Sequence changes in a minibinder against a DUF3090 family protein

The target is a DUF3090 family protein from Chloroflexota.

Target sequence: MVNEWSFARYDLGVCSLIEPQFVGVPGARTFRLYVLGENESALLWLEKEELYELALTIKQLLRSPVRETGEPTYSADVGIDVDVDQKVTGLSLGYDQESGRYMILASIPGSIEDAVLMWLEPSVMNWLADRAFEVHGSGRSKCPLCHSLIADDKAHSCPRYN

Starting binder sequence: MKKKRKLKKQFFIRIKKGEEAHLFSPLKYKGKVIEFDATVNPDGSYTLEGDFEDKEIAEEFKEDMKENYDVDVSIEEDEDNGVTRVIIELN

The predicted pose of the binder on its target:
């Protein structure tokens, strides 16, 4: 099938997994998406805020409730063999009316064609957003008194102190 | 075979904090990516608008689109911005 609108260097097709992960220790975590496409895989590194904005945008688009996916797991900071291992420079969320599938377009360093296109069923899209919220929350330490998550900059007004 | 193709309707929004949602559809033509602004019309159809710096390339694009796709394509000169605007009407 010829896709006159497809310009992305990496088109992963329908992804069976797009898993938000973090690597590193509390207060110094980095975030990534581990992606399993039809024939290729990717590690897409992104900022904490980008992960949050992606999850928020997905939920606004799908108008679905936030659901628990389970406790986030610590990902070891070791290499995973993938076909694309790049830092994200921009994210766009798309919809294809013909197939009824959603798309995520991740820009990576290089020209405008240097991008990773990911196709998703709605259920995978929802899970991604739910998991991203959980992973985003786990990238912060907890206050030992109130159990509230503490920002990396240590600014915290603890209700237990007053 | 002179069978016209159906132009795919693939629309994106950028994920960016604090910006208004902006619908766009990127298309690669002659080695360049042109991001068409997309608007949903009251009847449910779409209008795509893309700016070309080169008028001759815009005219070539218009003719290529009309020959290969069942779409309405027109051109407007935007002298204030120095661009040639291509307008595509989709059903």
């Amino acid at each position: 099938m010829v896709n006159e609108w497809s310009f992305a260097r990496y088109d992963l097709g329908v992804c069976s997994l797009i898993e938000p992960q973090f690597v590193g220790v509390p207060g110094a975590r980095t975030f990534r998406l581990y992606v399993l496409g039809e024939n290729e895989s990717a590690l897409l590194w992104l900022e904490k805020e980008e992960l949050y904005e992606l999850a928020l945008t997905i939920k606004q688009l799908l108008r679905s409730p936030v659901r628990e996916t389970g406790e986030p797991t610590y990902s070891a900071d070791v290499g995973i063999d993938v076909d694309v291992d790049q830092k994200v420079t921009g994210l766009s969320l798309g919809y294809d009316q013909e197939s009824g599938r959603y798309m995520i377009l991740a820009s990576i360093p290089g020209s405008i064609e240097d991008a990773v296109l990911m196709w998703l069923e709605p259920s995978v899209m929802n899970w991604l957003a739910d998991r991203a919220f959980e992973v985003h929350g786990s990238g912060r330490s907890k206050c030992p008194l109130c159990h509230s998550l503490i920002a990396d900059d240590k600014a915290h007004s603890c209700p237990r102190y007053n | 075979m002179k069978k016209k193709r159906k132009l795919k309707k693939q629309f994106f929004i950028r994920i960016k904090k604090g910006e208004e949602a902006h619908l766009f559809s990127p298309l690669k033509y002659k080695g360049k990516v042109i991001e068409f602004d997309a608007t949903v019309n009251p009847d449910g159809s779409y209008t795509l608008e893309g700016d070309f710096e080169d008028k001759e390339i815009a005219e070539e694009f218009k003719e290529d689109m009309k020959e290969n796709y069942d779409v309405d394509v027109s051109i407007e000169e935007d002298e204030d911005n120095g661009v040639t605007r291509v307008i595509i009407e989709l059903n």

All structures and effects on binding described here are computed rather than measured, and they may be mistaken.

Trial 1. The change L7→D replaces a binder loop leucine that rests against target W5. Predicted binding is much weaker than for the starting sequence, and the variant has no reliable placement on the target. A short, charged side chain is probably a poor substitute for leucine against the largely nonpolar tryptophan ring.

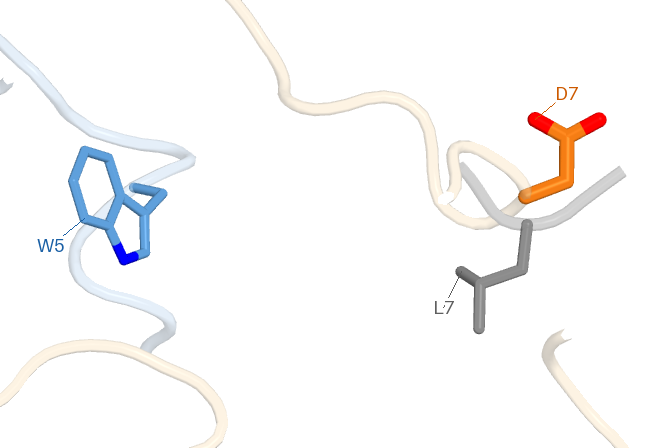
L7→D beside target W5, with the old side chain in gray, the new one in orange and target residues in blue. The close-ups each come from a single predicted structure, whose polar contacts are dashed; the text goes by what most predictions agree on, which may be fewer bonds.

Trial 2. F12→L alters the binder's first strand, where the phenylalanine lies across target strand residues S92, L93, G94, M103, L105 and L117. Computed binding goes down sharply, and no dependable complex emerges. Leucine is still hydrophobic, but it may be too small to cover this patch, where the absence of a side chain on G94 leaves room for a flat ring.

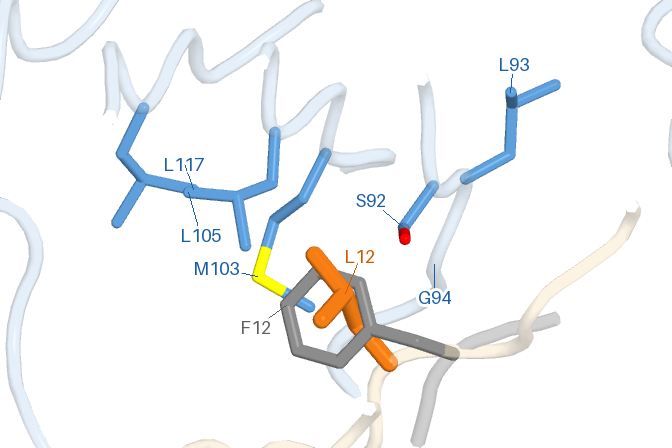
F12→L with target S92, L93, G94, M103, L105 and L117.

Trial 3. Two binder lysines change together, K9→S and K28→N. Loop residue K9 touches target Q97 and shares a backbone hydrogen bond with it, while K28, in the second strand, lies against target F7 and forms a salt bridge with E113. The variant ranks far lower, and its position on the target is uncertain. Shorter, neutral side chains give up both reach and positive charge, a plausible cost on this acidic target, but the two effects cannot be separated.

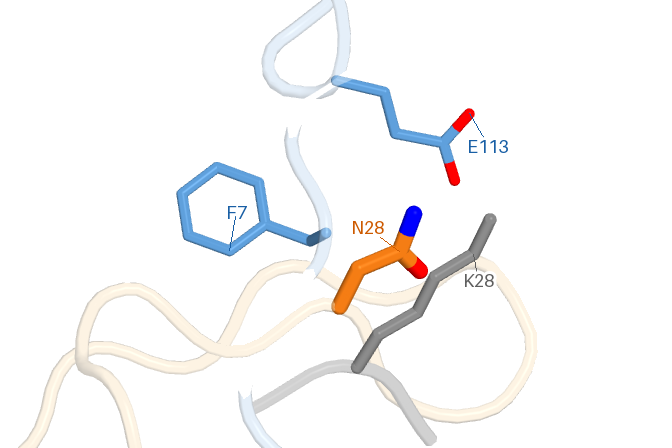
K28→N near target F7 and E113, with the variant laid onto the earlier design's pose.

Trial 4. F12→I is combined with S25→V. Binder F12 covers the patch around target G94, and S25, in the second strand, only grazes target W5. The pair is predicted to weaken binding greatly, leaving no trustworthy arrangement of the two chains. Isoleucine, like leucine, lacks the broad face of a ring and could account for the decline, although the valine may contribute.

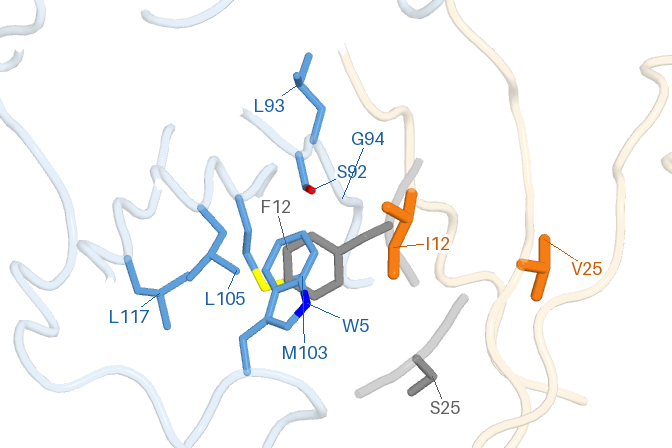
F12→I and S25→V with target W5, S92, L93, G94, M103, L105 and L117.

Trial 5. F12→N puts a small amide in place of the binder ring that contacts target M103, L105 and their neighbors. This variant ranks far below the parent sequence and cannot be placed with confidence. Asparagine probably leaves the patch underfilled, as the aliphatic replacements would, and also brings polar atoms to a mostly nonpolar surface.

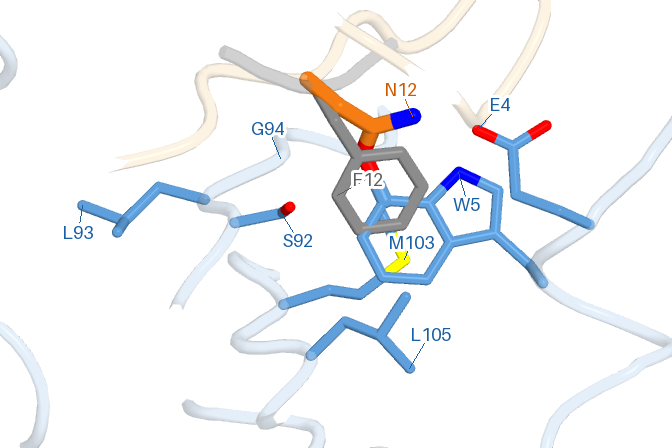
F12→N with target E4, W5, S92, L93, G94, M103 and L105.

Trial 6. L27→M changes a residue in the binder's second strand that leans on target W5. Predicted binding is stronger, and the variant becomes the parent sequence. M27 touches the same tryptophan, so the contacts alone do not explain the gain. The flexible, sulfur-containing side chain may fit the ring more comfortably than branched leucine does.

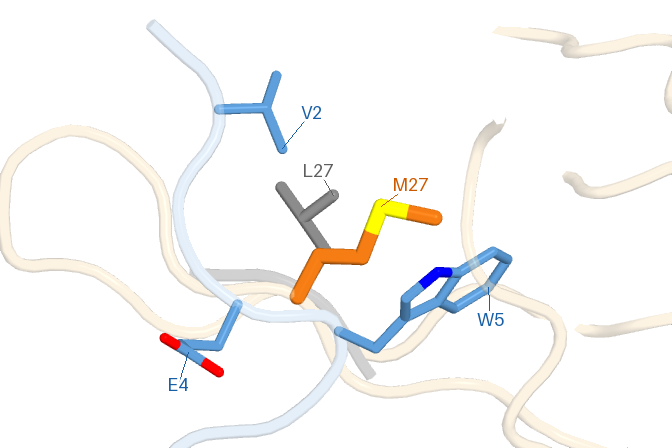
L27→M with target V2, E4 and W5.

Trial 7. The changes are K8→M and Y29→E. In the parent sequence, now carrying M27, loop residue K8 rests on target W5 and second-strand residue Y29 on target V2. Computed binding falls steeply, with no well-defined binding mode. The pair removes a positive charge and adds a negative one near an acidic target, and it takes an aromatic ring away from a valine. Either change could be responsible.

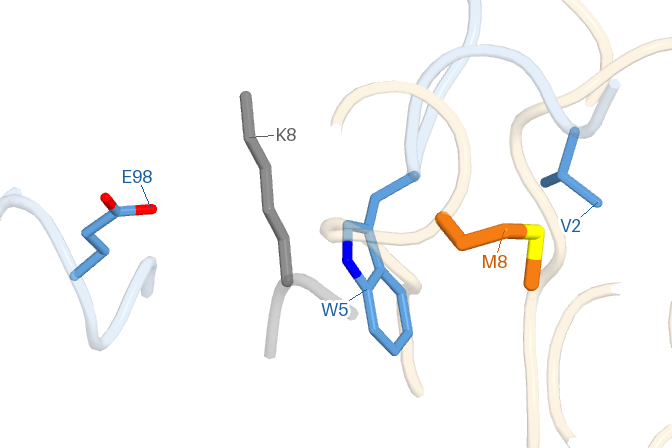
K8→M near target V2, W5 and E98, with the variant laid onto the earlier design's pose.

Trial 8. K8→L is the sole change, again replacing the binder lysine that contacts target W5. The variant ranks lower than the parent sequence. L8 lies against target E98 instead of the tryptophan. Leucine offers that carboxylate neither a charge nor a side-chain hydrogen bond, which suggests that a polar residue suits position 8 better.

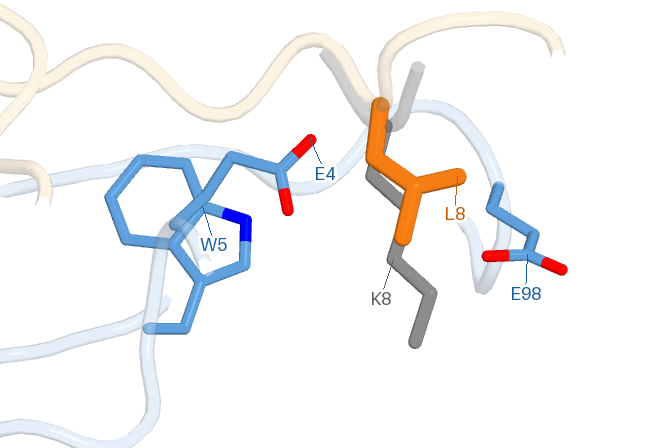
K8→L with target E4, W5 and E98.

Trial 9. F12→L is paired with K17→H. Binder F12 spans the target's strands around G94, and loop residue K17 touches E53 on a target helix. Predicted binding is far weaker, and the complex is not reliably defined. F12→L was enough to do this in the starting sequence, so the result says little about histidine at position 17.

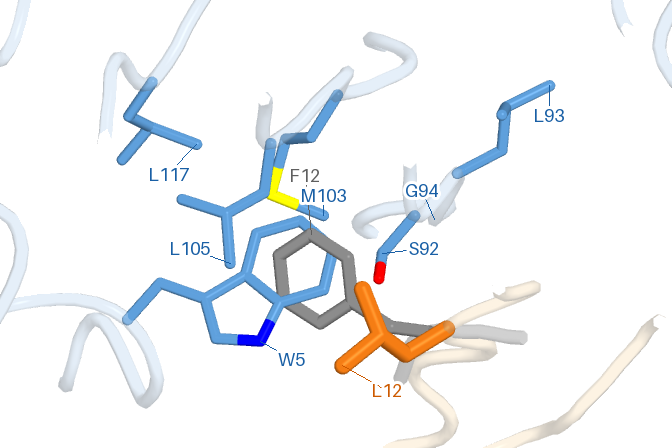
F12→L with target W5, S92, L93, G94, M103, L105 and L117.

Trial 10. F24→N replaces a phenylalanine in the binder's second strand that sits against target S92. Computed binding drops by a large margin. N24 keeps no consistent contact with the target, probably because it is too short to reach. The loss is large for a residue with one small partner, so the ring may also support the neighboring binder structure.

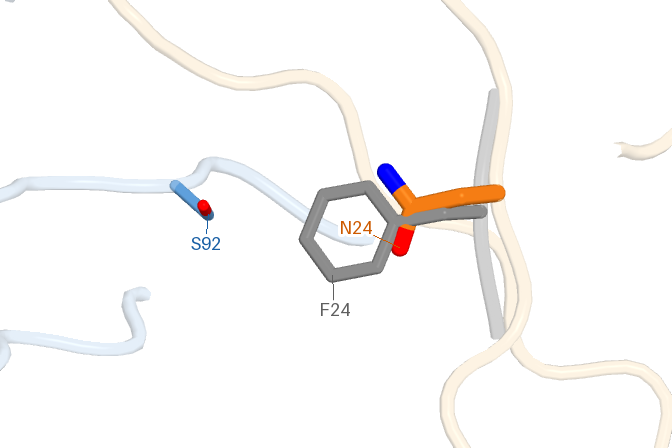
F24→N with target S92.

Trial 11. F12→L is made alone in the M27 parent sequence, where the ring still contacts target S92, L93, G94, M103, L105 and L117. The change is predicted to weaken binding severely, and the binder again finds no dependable position. Thus M27 does not compensate for the missing ring, and the decline in trial 9 can be explained without K17→H.

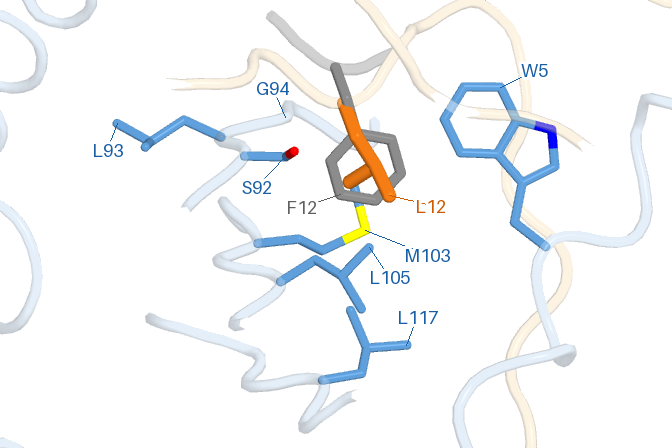
F12→L with target W5, S92, L93, G94, M103, L105 and L117.

Trial 12. R14→Q changes an arginine in the binder's first strand that makes only marginal contact with target L91 and S92. The variant ranks much lower, with no credible docking arrangement. Such faint contacts do not explain the size of the effect. The arginine may provide general attraction to the acidic target or help stabilize its own strand.

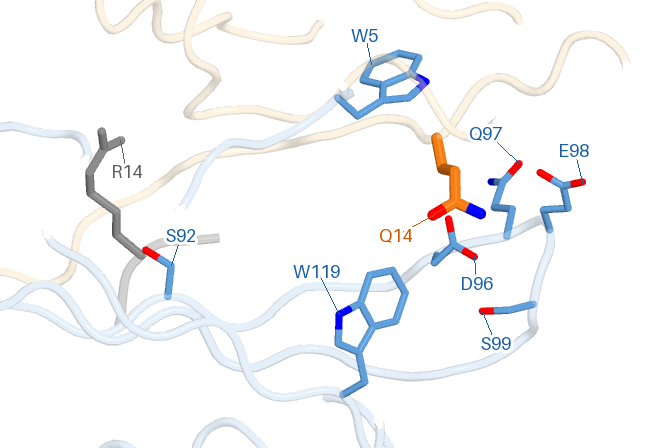
R14→Q with target W5, S92, D96, Q97, E98, S99 and W119, the variant laid onto the earlier design's pose.

Trial 13. R5→Y and R14→T replace two binder arginines. In the parent sequence, loop residue R5 just brushes target M1, and R14 lightly touches L91 and S92. Predicted binding is much weaker, and the binder's placement is unresolved. The result agrees with a need for arginine or positive charge at position 14, but the share due to R5→Y is unknown.

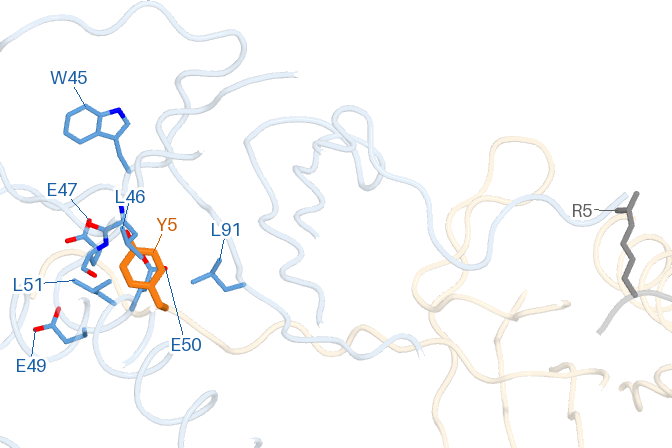
R5→Y with target W45, L46, E47, E49, E50, L51 and L91, the variant laid onto the earlier design's pose.

Trial 14. Q10→Y alters a first-strand glutamine of the binder that hydrogen-bonds to target D96 and lies against both D96 and M103. Computed binding goes down a long way, and no convincing complex is obtained. Tyrosine can donate a hydrogen bond, but its rigid ring may be unable to aim the hydroxyl at D96 as a flexible side chain can aim its donor.

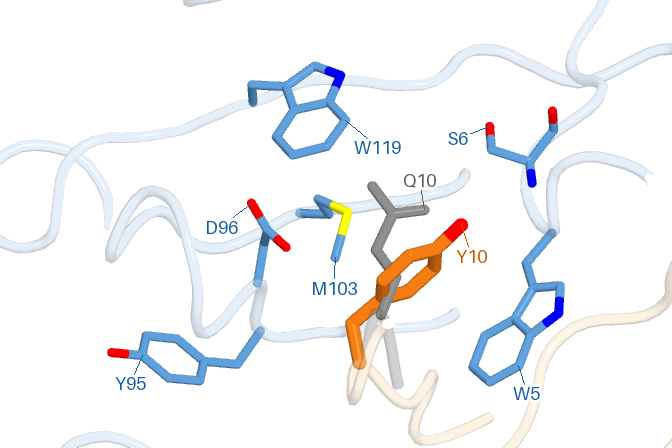
Q10→Y with target W5, S6, Y95, D96, M103 and W119.

Trial 15. P26→L accompanies G31→D. Binder P26, in the second strand, barely reaches target W5 in the parent sequence, and loop residue G31 has no lasting target contact. The variant ranks far lower and lacks a reliable bound position. The contacts offer little explanation. Proline and glycine both have unusual backbone preferences, so replacing either could distort this segment, and the added negative charge may also be unfavorable.

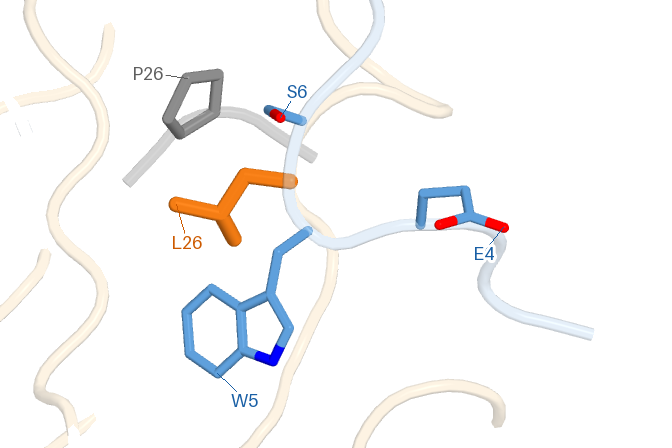
P26→L near target E4, W5 and S6, with the variant laid onto the earlier design's pose.

Trial 16. L90→K changes a leucine in the binder's sixth strand that has no regular contact with the target. It is predicted to weaken binding greatly, and the chains have no settled arrangement. No lost interface contact accounts for this. The leucine may help pack the binder's own fold, in a place where a charge is poorly tolerated.

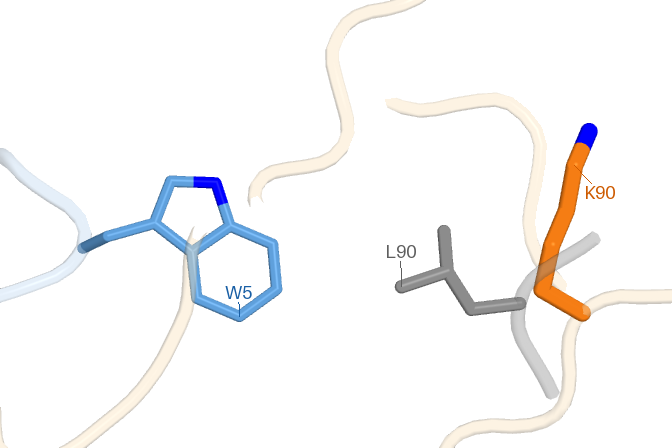
L90→K with target W5, the variant laid onto the earlier design's pose.

Trial 17. K8→N and Q10→R are made together. Binder K8 rests on target W5, while Q10 hydrogen-bonds to D96 and touches M103. Predicted binding is stronger, and both changes are carried forward. N8 hydrogen-bonds to target D96 and to the backbone of E98, against which it also packs. R10 forms a salt bridge with D96 and lies along M103 and W119. Position 8 no longer touches W5, and a contact between binder D64 and target M1 disappears. Better polar pairing around D96 probably outweighs these losses, although neither change can be credited alone.

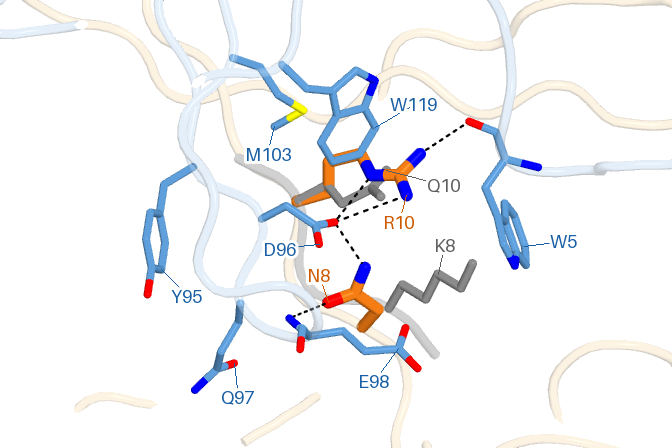
K8→N and Q10→R with target W5, Y95, D96, Q97, E98, M103 and W119.

The best design is the variant from trial 17, which carries K8→N, Q10→R and L27→M. It ranks far higher than the starting sequence, and its interface is predicted with confidence.

Final binder sequence: MKKKRKLNKRFFIRIKKGEEAHLFSPMKYKGKVIEFDATVNPDGSYTLEGDFEDKEIAEEFKEDMKENYDVDVSIEEDEDNGVTRVIIELN

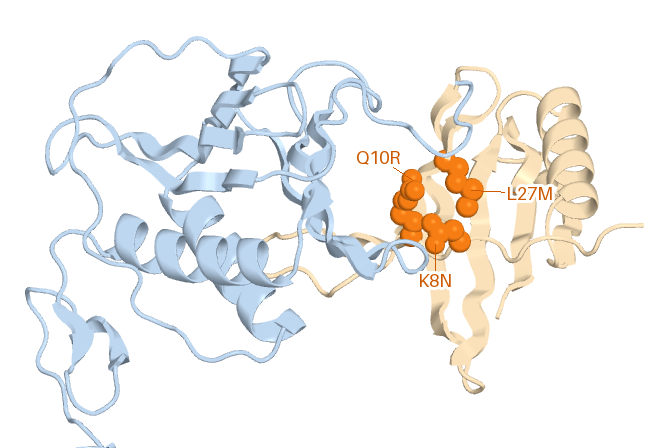
The whole final complex, with the target in pale blue, the binder in pale orange and side chains that differ from the start as orange spheres.

The predictions favor a binder that lays a strand alongside the target's, with backbone hydrogen bonds from binder K9, F11, I13 and I15 to target Q97, Y95, L93 and L91, respectively. On this frame, position 12 favors phenylalanine over the patch formed by target G94, M103, L105 and L117, and position 24 favors a large ring beside target S92. Binder I15 supplies hydrophobic contact with target L54, T57, L91 and L93, and P26, K28 and V33 gather around target F7, although none of these is tested alone.

Near target D96 and E98, the preferred combination is a small hydrogen-bonding residue at binder position 8 and a long, positive one at position 10, here asparagine and arginine. Methionine is favored over leucine at position 27, although its contact with target W5 is not evident in the final model.

The predictions argue against smaller, nonaromatic residues at binder positions 12 and 24, aspartate at 7, leucine at 8 and tyrosine at 10. They also favor keeping R14 and L90, so a residue with little or no target contact should not be assumed free to change.